# Substitutions in a minibinder designed against bacterial ApaG

Target, bacterial protein ApaG: MLEKSVTQGIEVEVESFFVPEQSDKNHSRYFFSYRVRISNTSRIPVQLVARSWVITDGHGRTESVEGAGVIGQQPKLRPGEVFEYESFCPLETPTGTMRGSYQMLCLESGDNFQAEIPSFFLVEPSSFH

Starting minibinder, 63 residues: RRRVMEVAFHADDASAQERIRRLEGQGFRVVRTERESEDEVRYELERGDQVIILIVHYEIPPP

This is the structural model for those sequences.
């Protein structure tokens, strides 16, 4: 299921997938991939400069991840431009969640804002019983 | 006016080439290939005024 949030004209869409080829449930290893599409539907050029994630596993344990950019990139998005990336989230449980935000820099004003990342589930398909 | 989309992902060479072939089937053509490092290659593809930049990483990124 595709999740979407919009903050100040910055649209963030996220979709997750279970990756059986990289998983091994006999060793509690559940690999998920996720795809993020970030679209600038505003009139203001921005740059993604940092990310902040909260990852919660099926046991309720949380991990925070913060860092510069995404996948080694700090994309600039002029009005109408799109940046898409794919990354991974390994869990020790067949289910979990991710949520967070991107720190966006308004390139003309120097102001910052946080673009919301919609919360989404990480679910291994056979865990639906 | 050019419409630019950048796509960054982890892949091996075969998966990256498969994604490029899919885009070529949609009418895109590769106009530039640039290796940024041992672990990052960029492909620029064009179709009319549309530009897609594929940024391929060979190491698995952190979340």

The site centres on the target strand from Glu81 to Cys89. The binder's first strand pairs with it through backbone hydrogen bonds to Val82, Glu84 and Glu86, and binder Arg19, on a helix, forms a salt bridge with Glu86. Later binder strands meet target loop residues Ile71 and Gln73, while the C-terminal tail reaches target Arg51, Ile55, Ser87 and Phe88.

All structures and binding outcomes here are computed predictions, not measurements. Each round makes substitutions in the baseline, the best design so far, and is compared with it.

## Round 1

With p.Phe9Met and p.Pro63Lys, predicted affinity falls sharply. In the baseline, Phe9 rests against target Glu86, while Pro63 packs against target Ile55 and hydrogen-bonds through its backbone to Arg51. Both rings give way to flexible chains, which may fit less snugly, but the variant has no reliable pose to show which loss matters.

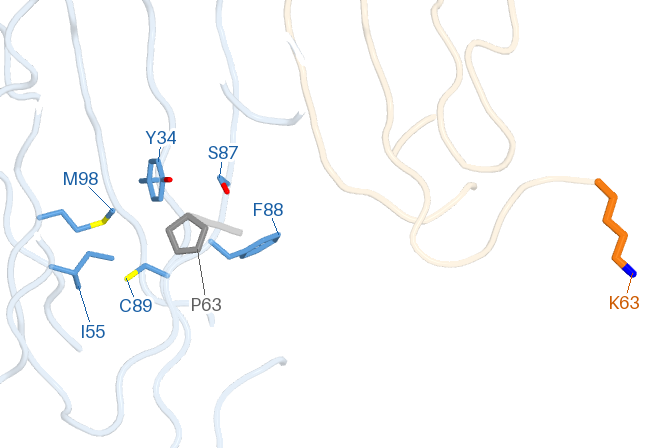
The p.Pro63Lys variant overlaid on the earlier pose near target Ile55, Phe88 and Cys89, with the old side chain gray, the new one orange and target residues blue. The close-ups each come from a single predicted structure, whose polar contacts are dashed; some don't hold up in repeat predictions, and the text doesn't count them.

## Round 2

The substitution p.Glu6Met strengthens the modelled interaction and enters the baseline. Like the glutamate, Met6 pairs its backbone with target Val82 and Glu84 and lies against Phe83. The unchanged contacts do not explain the gain, though an uncharged side chain plausibly sits better beside an aromatic ring on an acidic strand.

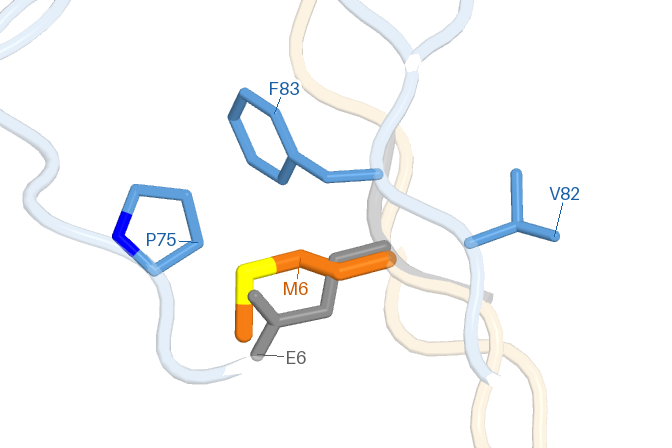
The p.Glu6Met substitution with target Pro75, Val82 and Phe83.

## Round 3

Predicted affinity falls with p.His10Pro. His10 packs against target Phe88, just beyond the paired stretch, whereas the variant cannot be placed with confidence. Proline removes the imidazole and restricts the backbone, which the strand may not accommodate in this sequence.

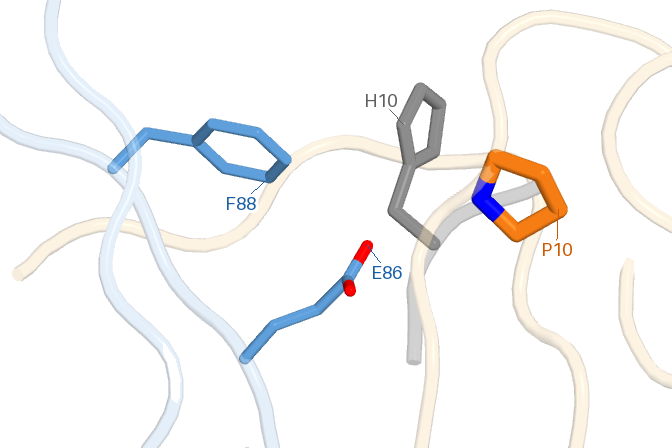
The p.His10Pro substitution with target Glu86 and Phe88.

## Round 4

Combining p.Met5Tyr with p.His10Pro weakens the modelled interaction. Met5 lies against target Val82 and Glu84, but Tyr5 takes on the role of residue 6, pairing its backbone with them and packing on Phe83. This suggests that the strand slips by one residue. Pro10 makes no lasting contact, and in the tail Ile60 loses target Phe31 and Pro61 loses Phe88.

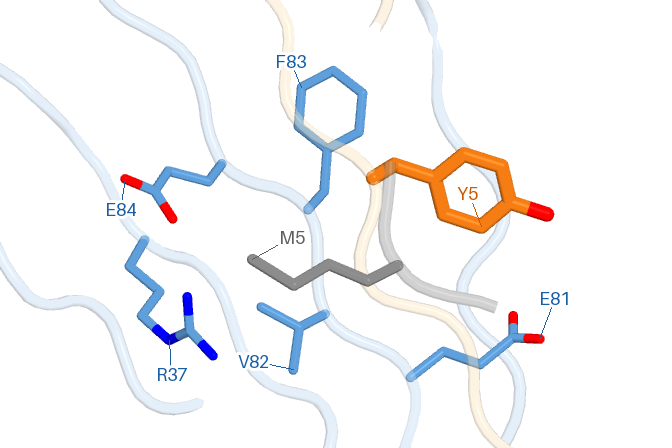
The p.Met5Tyr substitution with target Arg37, Val82, Phe83 and Glu84.

## Round 5

The set p.Arg1Tyr, p.Arg3Asn, p.Val4Ser and p.Ile60Val lowers predicted affinity. Tyr1 removes a positive charge near target Arg78, but neither it nor Asn3 holds a contact. Ser4 hydrogen-bonds to target Glu81 and pairs with Val82, both of which Val4 only brushes, and binder Glu40 gains a bond to Gln73. However, the shorter Val60 keeps target Phe88 and loses Phe31, a loss that may outweigh the polar gains.

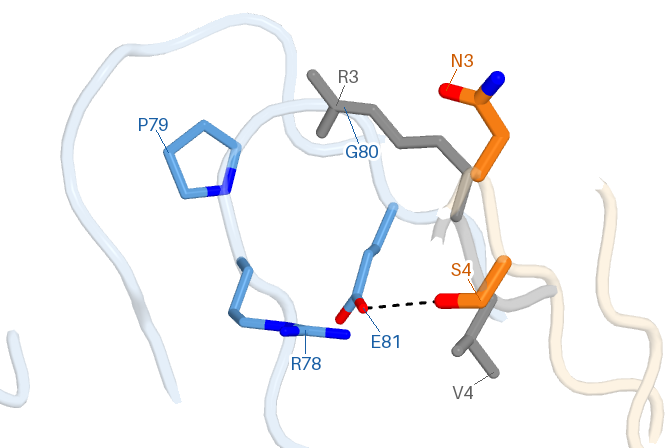
The p.Val4Ser and p.Arg3Asn substitutions with target Arg78, Pro79, Gly80 and Glu81.

## Round 6

The modelled interaction gets weaker with p.Val4Met, p.Ile60Ala, p.Pro61Ile and p.Pro62His. Met4 packs on target Glu81 and pairs with Val82, but much of the tail lets go. Ala60 reaches neither Phe31 nor Phe88, Ile61 keeps Ile71 while losing Ser87 and Phe88, and His62 lacks the backbone bond to Ser87. New packing of Pro63 against target Tyr34, Phe88 and Cys89 apparently does not compensate.

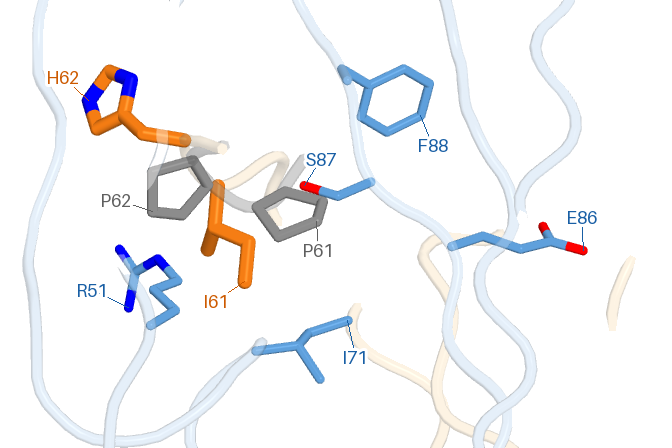
The p.Pro61Ile and p.Pro62His substitutions with target Arg51, Ile71, Ser87 and Phe88.

## Round 7

Introducing p.Arg42Leu and p.Pro61Asn reduces predicted affinity. Leu42 cannot make the arginine's hydrogen bond to target Gln73, although binder Glu40 picks one up. Pro61 nestles against target Ile71, Ser87 and Phe88, whereas Asn61 only grazes the first two. Pro62 also loses its bond to Ser87, while Pro63 gains Tyr34 and Cys89. The rigid proline at 61 may help hold the tail in place.

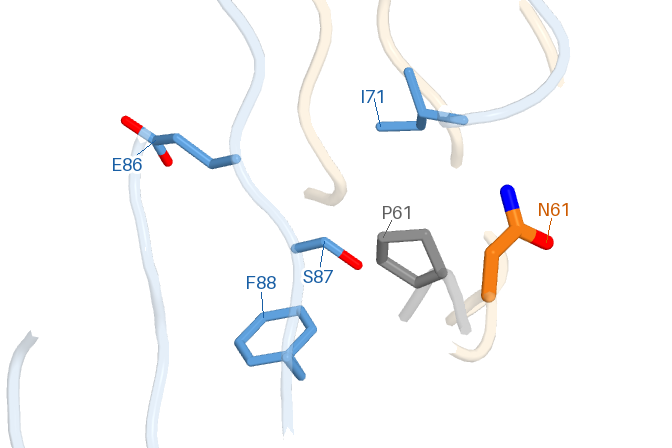
The p.Pro61Asn substitution with target Ile71, Ser87 and Phe88.

## Round 8

On its own, p.Val7Asn makes the modelled interaction much weaker. Val7 packs against target Glu84 in the middle of the paired strand, and the variant yields no dependable pose. Branched valine favors an extended backbone far more than asparagine does, so the substitution probably destabilizes the strand that presents the interface.

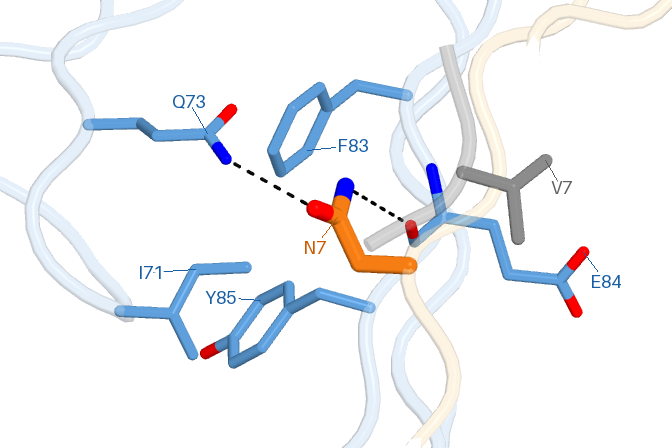
The p.Val7Asn substitution with target Phe83, Glu84 and Tyr85.

## Round 9

Predicted affinity drops steeply with p.Met6Leu, p.Ala8Ser, p.Glu40Lys and p.Ile55Trp. In the baseline, Met6 and Ala8 pair with the target strand and pack on Phe83, with Ala8 also meeting Ile71. Binder Ile55 rests on target Gln73, which Glu40 only skims. Added polarity at 8 or bulk at 55 could disturb this face, but the variant's placement is too uncertain to identify a cause.

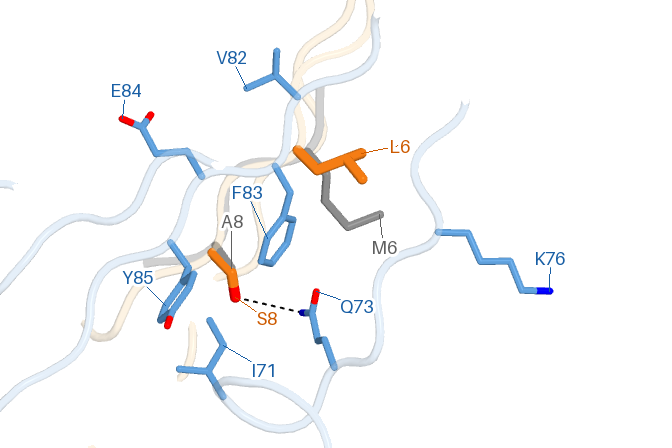
The p.Ala8Ser and p.Met6Leu substitutions with target Ile71, Val82, Phe83 and Glu84.

## Round 10

With p.Arg3Lys, p.Met5Tyr, p.Met6Thr and p.His10Pro, predicted affinity rises, and all four are carried forward. Tyr5 keeps the packing on target Val82 and adds hydrogen bonds to Arg37 and Glu84, which methionine is poorly equipped to make. Thr6 retains the backbone pairing and Phe83 contact, Pro10 packs on Glu86 as well as Phe88, and Lys3, like the arginine, touches only lightly.

This variant differs from that of round 4 only at positions 3 and 6. Strand-favoring threonine may hold the register in which Tyr5 and Pro10 fit, although Lys3 could also contribute.

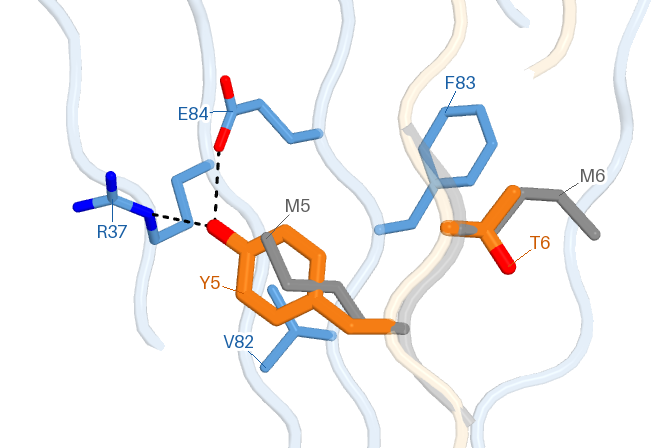
The p.Met6Thr and p.Met5Tyr substitutions with target Arg37, Val82, Phe83 and Glu84.

## Round 11

The pair p.Arg19Phe and p.Glu40Asp greatly weakens the modelled interaction, and no trustworthy pose emerges. Phenylalanine cannot replace the salt bridge from Arg19 to target Glu86. Because Glu40 makes only glancing contact with target Gln73, the lost charge pair is the likelier cause, though it is not tested alone.

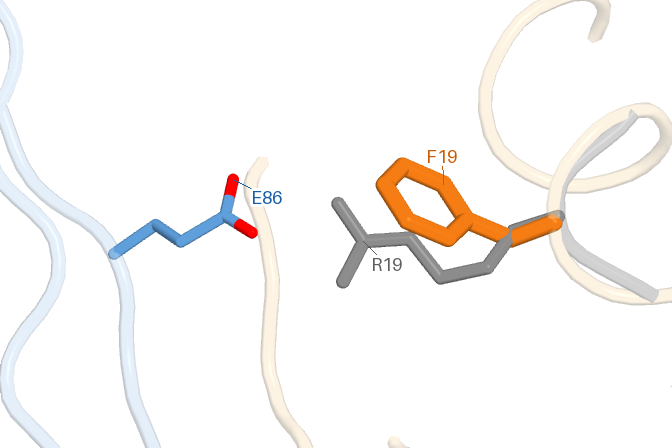
The p.Arg19Phe variant overlaid on the earlier pose, with target Glu86.

## Round 12

The modelled interaction gets stronger with p.Ile60Met and p.Pro62Glu, which join the baseline. Ile60 here contacts only target Phe88, while the longer Met60 spans Phe31 and Phe88. Glu62 preserves the backbone bond to Ser87 and adds a salt bridge with target Arg51. Binder Lys3 also settles against Gly80. Better aromatic packing and charge pairing could both contribute.

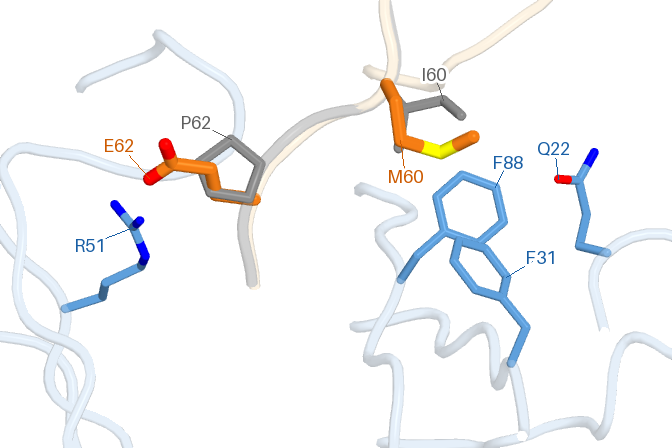
The p.Pro62Glu and p.Ile60Met substitutions with target Phe31, Arg51 and Phe88.

## Round 13

A large fall in predicted affinity follows p.Thr6Ile and p.Phe9Trp. Thr6 pairs with target Val82 and Glu84 and packs on Phe83, and Phe9 lies on Glu86. Both replacements are bulkier and may crowd the paired strands, but without a credible pose this remains conjecture.

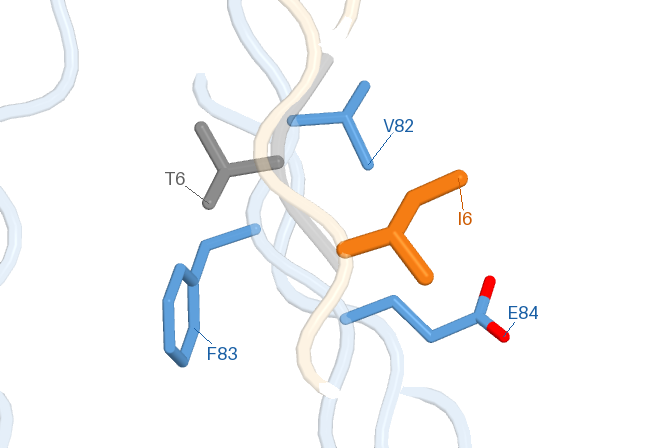
The p.Thr6Ile variant overlaid on the earlier pose, with target Val82, Phe83 and Glu84.

## Round 14

Together, p.Ala11Gly, p.Glu40Thr, p.Val41Thr and p.His57Asn raise predicted affinity and are retained. His57 in this baseline only packs on target Ile71, while Asn57 also hydrogen-bonds to its backbone, a possible source of the gain. Positions 11 and 41 have no stable target contact before or after. Thr40 and Arg42 lack the earlier bonds to target Gln73, and Pro61 leaves Ile71, so those contacts appear dispensable here.

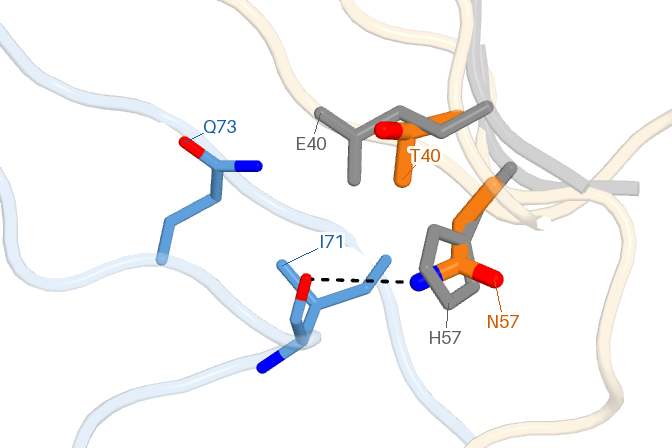
The p.His57Asn and p.Glu40Thr substitutions with target Ile71 and Gln73.

## Round 15

Predicted affinity is essentially unchanged by p.Glu36Lys, so the baseline keeps glutamate. Glu36, on the binder's second strand, just brushes target Gln73, and Lys36 makes no persistent contact. The position seems too peripheral for its charge to matter.

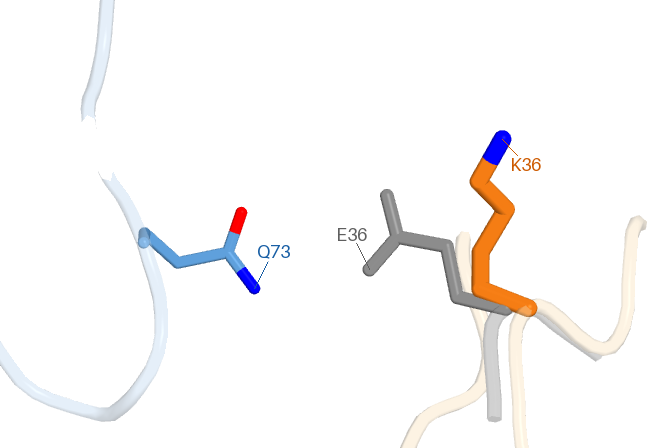
The p.Glu36Lys substitution with target Gln73.

## Round 16

With p.Arg2Glu, p.Val4Leu, p.Ala8Pro and p.Phe9Met, the modelled interaction becomes far weaker. Glu2 loses the backbone bond to target Arg78, and Leu4 trades backbone bonds to Glu81 and Val82 for packing on Val82. Pro8 has no amide hydrogen to donate, and gives up both the pairing with Glu84 and Glu86 and the Phe83 contact.

Met9 still engages Glu86 and reaches Phe88, but Tyr5 shifts onto Phe83 and Thr6 unpairs from Val82. The strand appears to slip out of register, plausibly because of the proline.

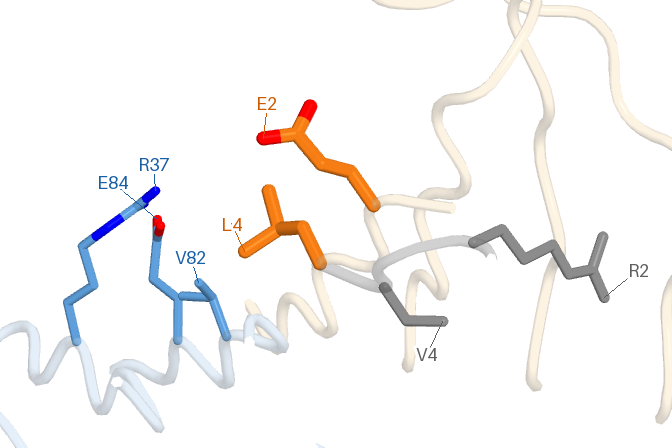
The p.Val4Leu and p.Arg2Glu substitutions, with the old binder overlaid on the new pose beside target Arg37, Val82 and Glu84.

## Round 17

Predicted affinity declines with p.Arg1Phe, p.Tyr5Trp, p.Pro61Ser and p.Pro63Arg. Phe1 packs on target Arg78 without the like-charge repulsion. Arg63 keeps the proline's contacts and adds target Val65 and a salt bridge with target Glu63, while binder Glu62 gains packing on Arg51. However, Trp5 packs on Arg37 and Val82 without the tyrosine's bond to Glu84, and Ser61 keeps Phe88 but loses Ser87. These losses may outweigh the gains.

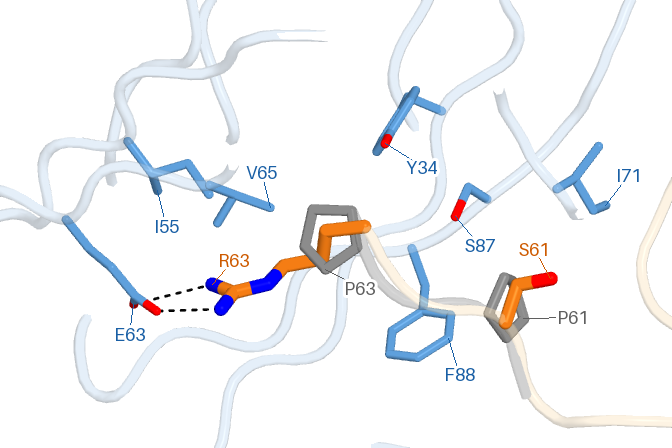
The p.Pro63Arg and p.Pro61Ser substitutions with target Ile55, Glu63, Val65, Ser87 and Phe88.

## The final design and what the predictions favor

The best design overall comes from round 14. Its interface is modelled with confidence, and its predicted affinity is far above that of the start.

Final minibinder: RRKVYTVAFPGDDASAQERIRRLEGQGFRVVRTERESEDTTRYELERGDQVIILIVNYEMPEP

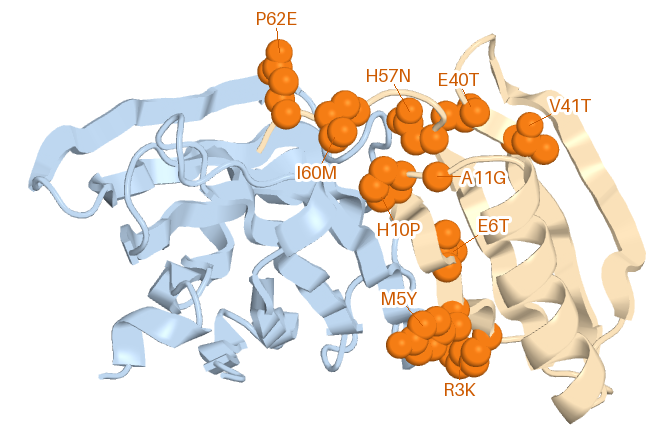
The final complex, with the target pale blue, the binder pale orange and side chains that differ from the start as orange spheres.

The predictions favor a binder strand held in register, with positions 4, 6 and 8 paired to target Val82, Glu84 and Glu86. Position 6, against target Phe83, prefers methionine to glutamate and carries threonine in the best design, but variants with leucine or isoleucine there do poorly. Strand-forming valine suits position 7, and the best design keeps small Ala8 and aromatic Phe9. Tyr5, bonding to target Glu84, and Pro10, against Phe88, help or are tolerated only alongside Lys3 and Thr6.

Around this strand, the favored design offers a positive side chain at 19 for target Glu86, a hydrogen-bonding one at 57 for the Ile71 backbone, a long nonpolar one at 60 for Phe31 and Phe88, proline at 61, and an acid at 62 for Arg51. Most of these preferences are inferred from combined substitutions. The clearest thing to avoid is asparagine at 7. Proline at 8, loss of the charge at 19, shorter side chains at 60 and replacement of Phe9 or Pro61 also accompany weaker predicted binding.